The target is a PRC-barrel domain-containing protein from Clostridium: MLKSRDFIYMDVIDINGKNLGYIKDILINFNKREVTGFKVNPYKFISKGFNIIKEDIIYYNTKILVKKTTKESQLSFSQLRNMYVLDKNSNILGMVNDIIFCGKTFELKGISIKCGTFTGVFRERKILLIKDLILGEDNLLYFGEDDKFKLVVTPHKSLSKVVVNYEEN

Our starting design is an 85-residue minibinder: MTELERAVRLIVSISRGLVRQMRENGGEGYEELARDVEVLNAEFKAVSPRNRRAQRRVSRALKKVRQQLRALYVPFREEMERRAR

Backbone model:
Amino acid sequence: MLKSRDFIYMDVIDINGKNLGYIKDILINFNKREVTGFKVNPYKFISKGFNIIKEDIIYYNTKILVKKTTKESQLSFSQLRNMYVLDKNSNILGMVNDIIFCGKTFELKGISIKCGTFTGVFRERKILLIKDLILGEDNLLYFGEDDKFKLVVTPHKSLSKVVVNYEEN
Amino acid sequence: MTELERAVRLIVSISRGLVRQMRENGGEGYEELARDVEVLNAEFKAVSPRNRRAQRRVSRALKKVRQQLRALYVPFREEMERRAR
Repeated sequence: MLKSRDFIYMDVIDINGKNLGYIKDILINFNKREVTGFKVNPYKFISKGFNIIKEDIIYYNTKILVKKTTKESQLSFSQLRNMYVLDKNSNILGMVNDIIFCGKTFELKGISIKCGTFTGVFRERKILLIKDLILGEDNLLYFGEDDKFKLVVTPHKSLSKVVVNYEEN
Repeated sequence: MTELERAVRLIVSISRGLVRQMRENGGEGYEELARDVEVLNAEFKAVSPRNRRAQRRVSRALKKVRQQLRALYVPFREEMERRAR
């Protein structure tokens, strides 16, 4: 399973070996549960940004090799990041930290959230399944099992028990 | 009042998001939710913090909207999953 940080700042190369820029953002269709592509920023300041779609990726490991680019616009991970996630009782469960998707199919499987207080030095992280989430205008609603999200604030780098609905190991 | 305000604001956000997503993807049956969430929002904005009867009416409207949201979301998600396959 992959996260946004596995792609952010990765170089994008065309079939001629030209470096087109780097991954700035990830494009998502939340309702279809898929990562659809990436937003690319060129290294040159005056060049305009562009997108790539997953179907035009030839290969990736440390860099991404693409056969063409596009200008199409979609929901981005940057728009999701830092949204609050709430339970059915309007309690805050946490804030979106990252997305989790399959590297072969680009199926969006879940999100990671950071739990606890923003005044706290310590946070728990939990994984929520996309099937249990509703995307709102400016937040997410989690409607999975409530008793699995007892939040625990722990010291920095000292993780306590985390209950998740989705296991990717 | 702060708890009620937070709950209303959040459910309005979620409901509007779902309505938009359903409208954009050919979903059906969202029209009552769309109307009720806007009525809820308007009623909440008009309620006096000291008017407990009006606050109870807003709380009941909030529960109704939550129930509508739950009833719509699961079938819509199942339909979107079916289309993706």

Every structure and effect we discuss comes from comparing computed models, and none is measured.

Our first mutant combines I14T in the binder's first helix with Y73F and R77Y in its third. The starting design has no reliable placement on the target, so we cannot assign these residues any contacts. Together, the substitutions weaken predicted binding. The mutant is also unplaced, leaving the loss unexplained, and the start remains the incumbent, our best design so far.

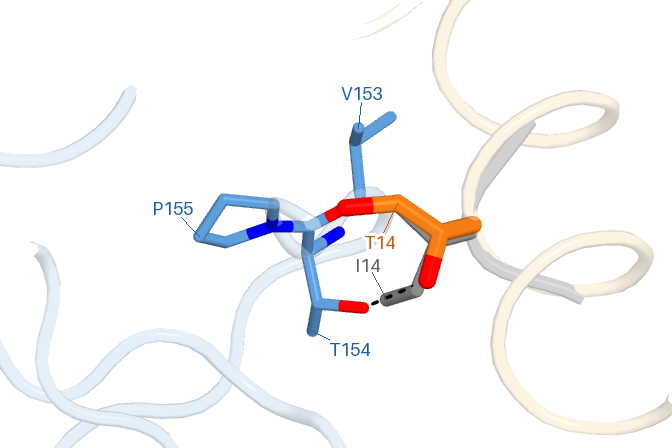
I14T, with the old binder laid onto the new pose: old side chain gray, new one orange, and target V153, T154 and P155 blue. Throughout, dashed lines are the polar contacts of just the one model drawn; the discussion ignores those that don't recur across predictions.

Next comes I11E in helix 1, again with no contacts to guide us. The verdict is a greatly improved binder, by prediction. The complex is now well defined, with E11 resting against target L86 and hydrogen bonding to S90. Glutamate probably suits this spot by offering both a carbon stem and a polar tip. We carry I11E forward.

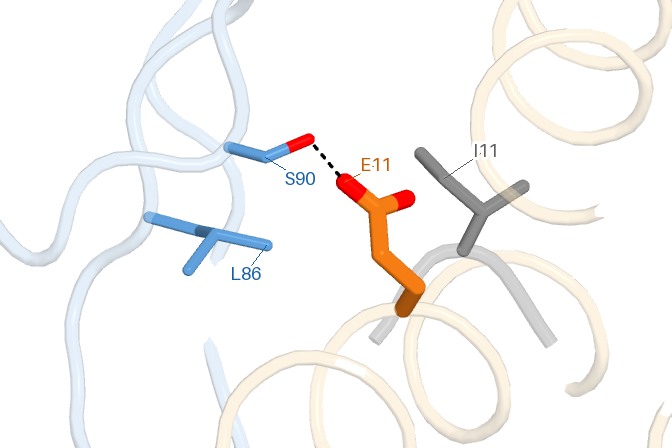
I11E with target L86 and S90.

Now take E11K, S13G and K63M together. E11 has the contacts just described, S13 hydrogen bonds to target loop residues E137, D138 and N139, and K63, in helix 3, meets target N89 and S90. This mutant is expected to hold on far more loosely than the incumbent. Its placement becomes uncertain, plausibly through lost hydrogen bonds, though we cannot blame any one substitution.

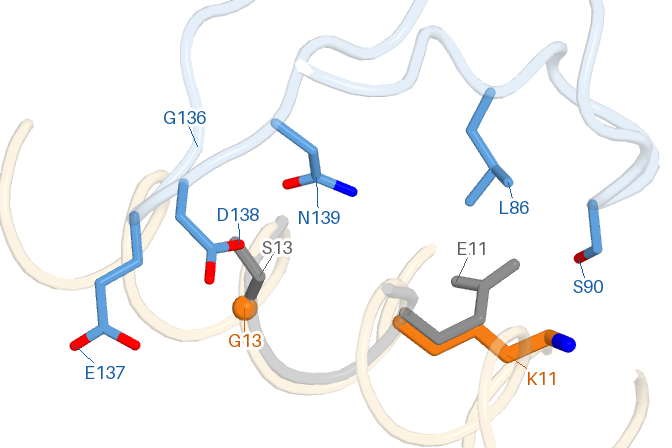
S13G and E11K, laid onto the earlier pose, with target L86, S90 and G136 through N139.

S13R changes only that serine, with its bonds to the target's E137–N139 loop. It sharply weakens predicted binding, and no dependable complex emerges. Serine sits backbone to backbone with the loop, where arginine is probably too long to make the same bonds.

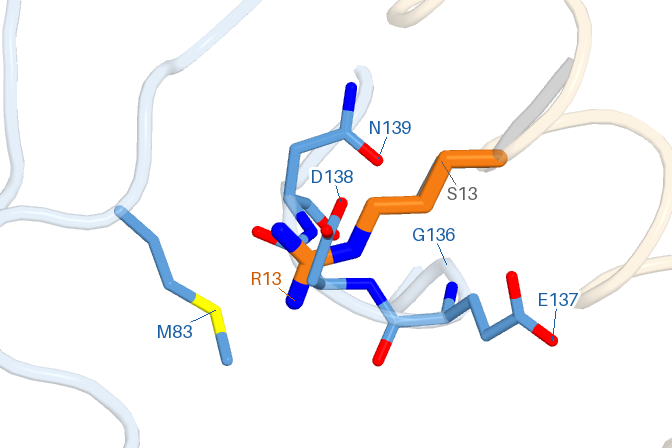
S13R, laid onto the earlier pose, with target M83 and G136 through N139.

R6L replaces a helix 1 arginine lying against target Y84 and I92. The computed verdict is an improved binder. Leucine keeps both neighbours, while binder Q21 gains a hydrogen bond to the target's L135 backbone and binder R66 loses one to target S90. Leucine likely covers this hydrophobic patch without the cost of bringing a charge there. R6L joins the incumbent.

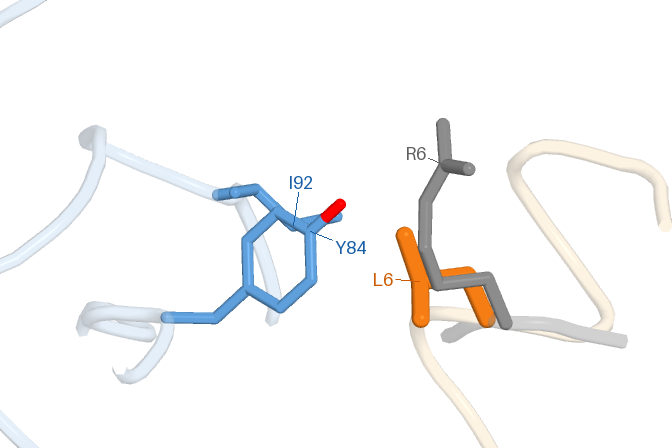
R6L with target Y84 and I92.

In helix 3, R66M replaces an arginine that touches target K88 and L141 and hydrogen bonds to the K88 backbone. The modelled grip is looser than the incumbent's. Methionine finds no lasting partner, and binder L6 and E11 lose packing, although binder R70 and R77 gain some. In this setting, the arginine's hydrogen bond may help keep both helices seated.

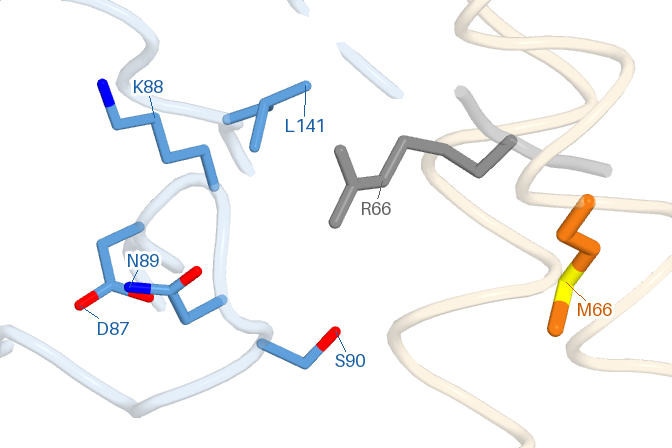
R66M with target D87 through S90 and L141.

L10T alters a helix 1 leucine nestled among target Y84, L86, I92 and N139. It greatly weakens predicted binding. The binder no longer settles into a clear position, suggesting that threonine is too short and polar for this largely hydrophobic site.

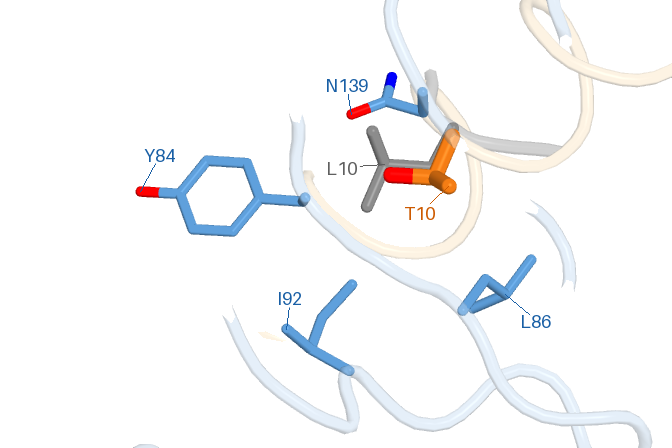
L10T with target Y84, L86, I92 and N139.

E81D shortens a helix 3 glutamate that forms a salt bridge with target R33. The prediction is an equivalent binder. Aspartate makes no persistent contact, while binder R77 picks up target N31. The bridge seems dispensable, but with no gain, the incumbent stays.

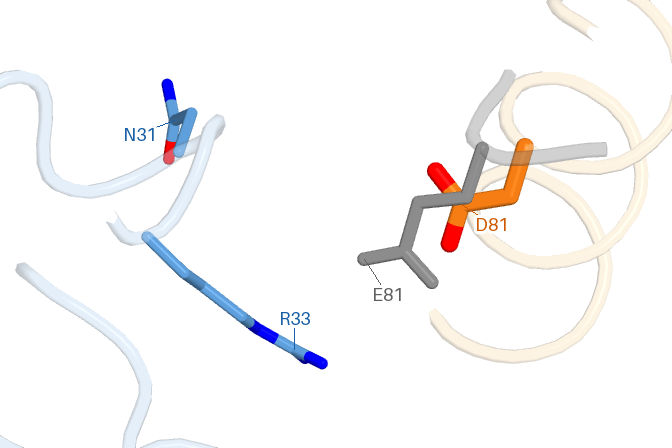
E81D with target N31 and R33.

R70A trims a helix 3 arginine lying across target I134 and F143. The mutant is expected to hold on about as tightly as the incumbent. Alanine loses those contacts, and binder E3 gains one with target F118. Arginine apparently brings little net benefit here.

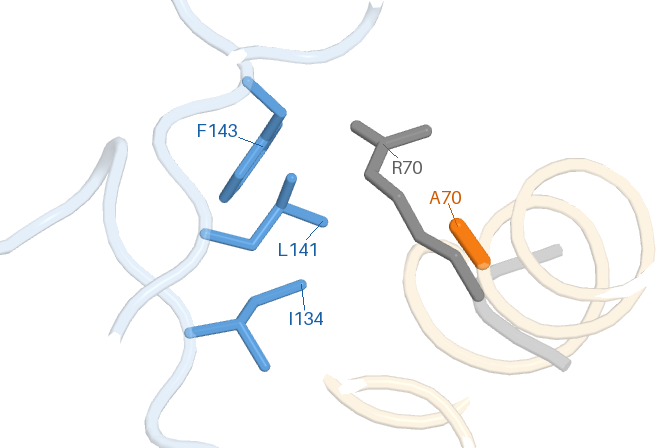
R70A with target I134, L141 and F143.

Consider L6Q, R20Q and K63G together. L6 covers target Y84 and I92, R20 grazes target E137, and K63 leans on target N89. The combination severely weakens predicted binding and leaves the binder's position unresolved. A polar amide on the hydrophobic patch could be responsible, as could a helix-loosening glycine.

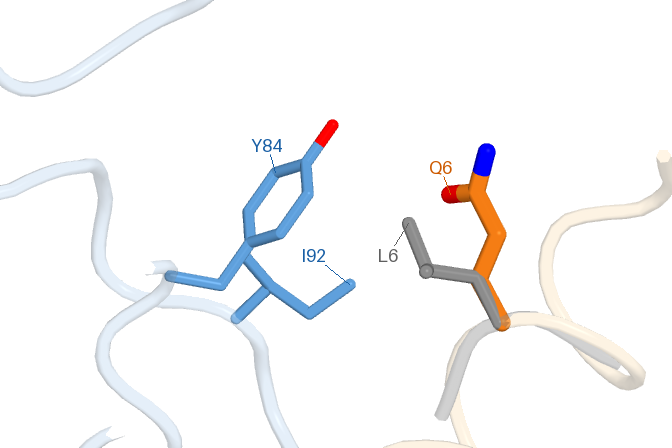
L6Q, laid onto the earlier pose, with target Y84 and I92.

I14V removes one carbon from a helix 1 side chain touching target N139, L140 and L141. The computed verdict is a badly impaired binder. Valine keeps those neighbours, but binder L6, E11 and Q21 lose contacts with target Y84, L86 and L135 respectively, while other contacts form. The smaller residue may reseat the helix, though the contacts hardly explain so large a loss.

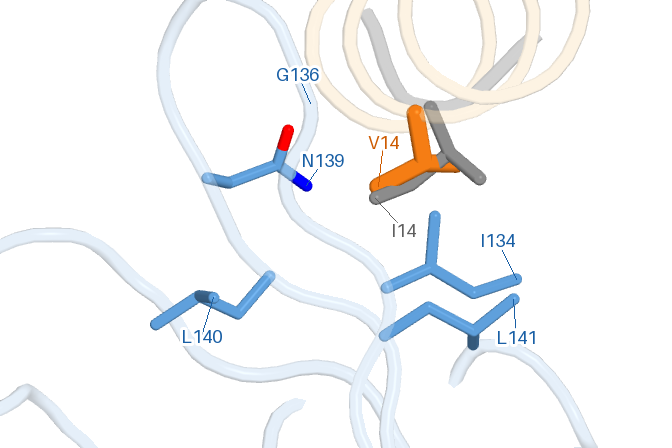
I14V with target I134, G136 and N139 through L141.

K63S shortens the lysine resting on target N89. The predicted hold is about as tight as the incumbent's. Serine just brushes target S90, and elsewhere the binder's R16 salt bridge and Q21 hydrogen bond disappear as its E3 reaches target F118. The long lysine looks optional.

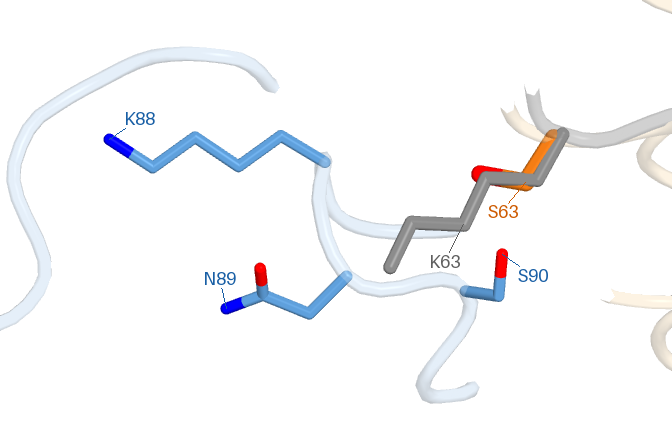
K63S with target K88, N89 and S90.

R16G removes a helix 1 side chain that lies along target E137 and pairs with its charge. It greatly weakens modelled binding, and the binder has no trustworthy placement. Uncovering E137 while making the helix more flexible may be more than this particular design can absorb.

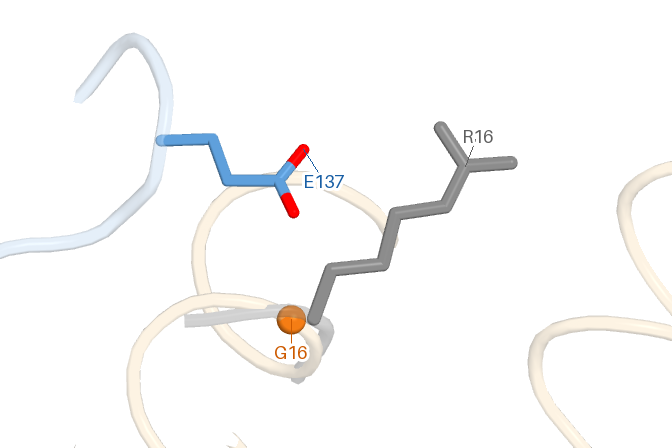
R16G with target E137.

Now we combine A7I, Q21F and R70I. In helix 1, A7 skims target S90 and Q21 bonds to the target's L135 backbone, while R70 lies on target I134 and F143. The prediction is an improved binder. I7 still only skims S90, F21 meets target N31, and I70 sits against target I134 and L141. Binder E3 and L6 also reach target F118, and R66 regains its bond to target S90. Better hydrophobic packing is a plausible reason, though no substitution is tested alone. All three go forward.

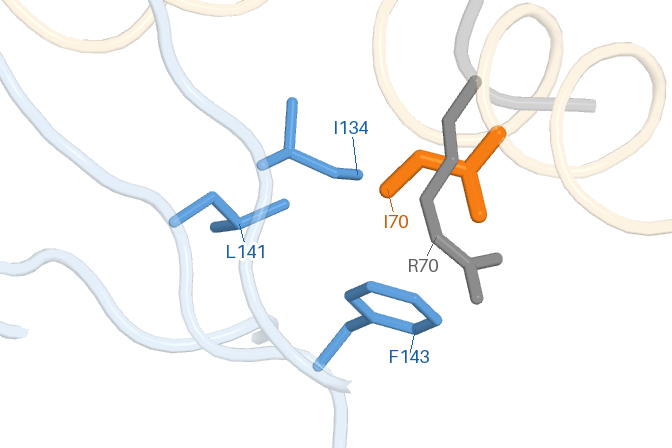
R70I with target I134, L141 and F143.

L10M returns us to the leucine among target Y84, L86, I92 and N139. The mutant is expected to grip about as tightly as the new incumbent. Methionine touches the same residues, though the backbone hydrogen bond to N139 is gone. Unlike threonine, it seems large and nonpolar enough for the site. We keep leucine.

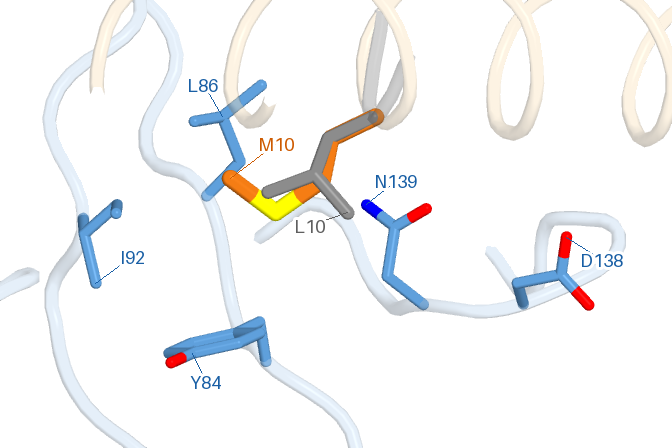
L10M with target Y84, L86, I92, D138 and N139.

Next are I14L, L18I and R66M. I14 contacts target N139 through L141, L18 in helix 1 touches target I134, and R66 engages target K88, S90 and L141. The set leaves predicted binding essentially unchanged. L14 trades target N139 for I134, I18 keeps its partner, and M66 lies against target L86, K88 and L141. Binder Q67 now bonds to the K88 backbone, which may help explain why R66M is tolerated in this company.

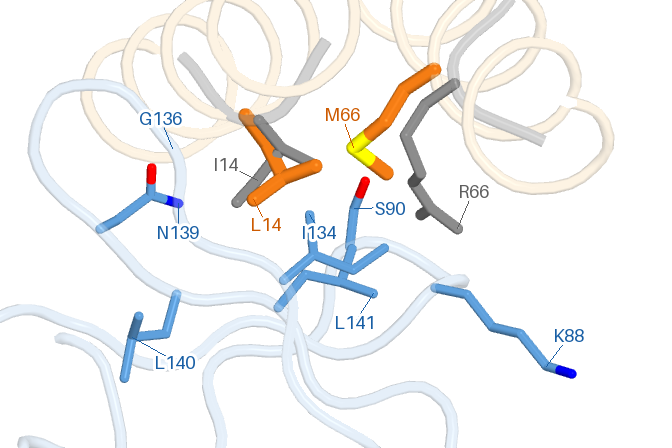
I14L and R66M with target K88, S90, I134 and N139 through L141.

Take R16G with R20I and Q67V. R16 pairs with target E137, R20 has no regular partner, and Q67, in helix 3, lightly touches target K88. The computed verdict is an equivalent binder. G16 scarcely reaches E137 and V67 has no stable contact, but I20 now rests against E137. It may stand in for arginine, although the incumbent has also changed since we saw R16G alone.

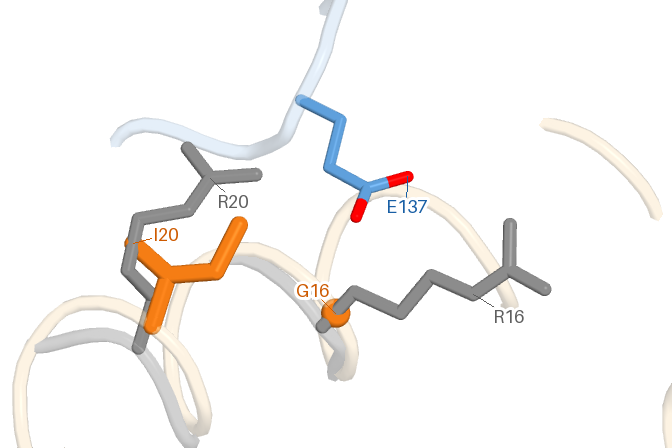
R16G and R20I with target E137.

The best design carries I11E, R6L, A7I, Q21F and R70I, and is predicted to bind far better than the start, with a confidently modelled interface: MTELELIVRLEVSISRGLVRFMRENGGEGYEELARDVEVLNAEFKAVSPRNRRAQRRVSRALKKVRQQLIALYVPFREEMERRAR

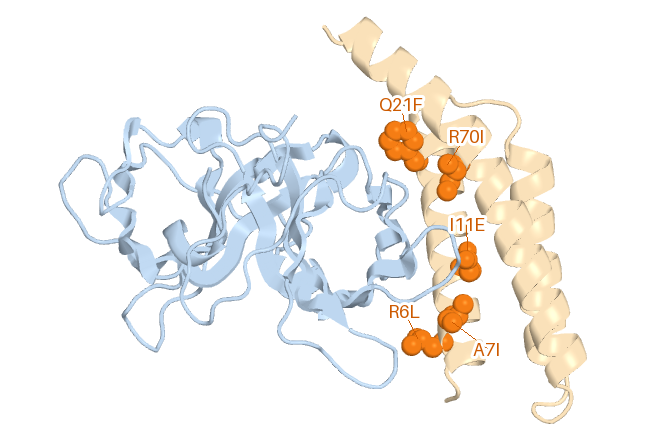
The whole final complex, with the target pale blue, the binder pale orange and side chains that differ from the start as orange spheres.

So what does this target want? Along binder helix 1, the predictions favor leucine at 6 and leucine or methionine at 10, covering the target's Y84 and I92 patch. They favor glutamate at 11 beside target L86 and S90, serine at 13 against the target's E137–N139 loop, and isoleucine at 14, with leucine tolerated in combination. They also favor a side chain against target E137, from R16 or perhaps I20.

On helix 3, the predictions favor a hydrogen bond to the target's K88 backbone, as R66 supplies, and isoleucine at 70 over target I134 and L141, at least alongside binder I7 and F21. Binder positions 63 and 81 are more forgiving. What the predictions tell us to avoid is threonine at 10, arginine at 13, valine at 14, and removing R16 or R66 with nothing to take over their contacts.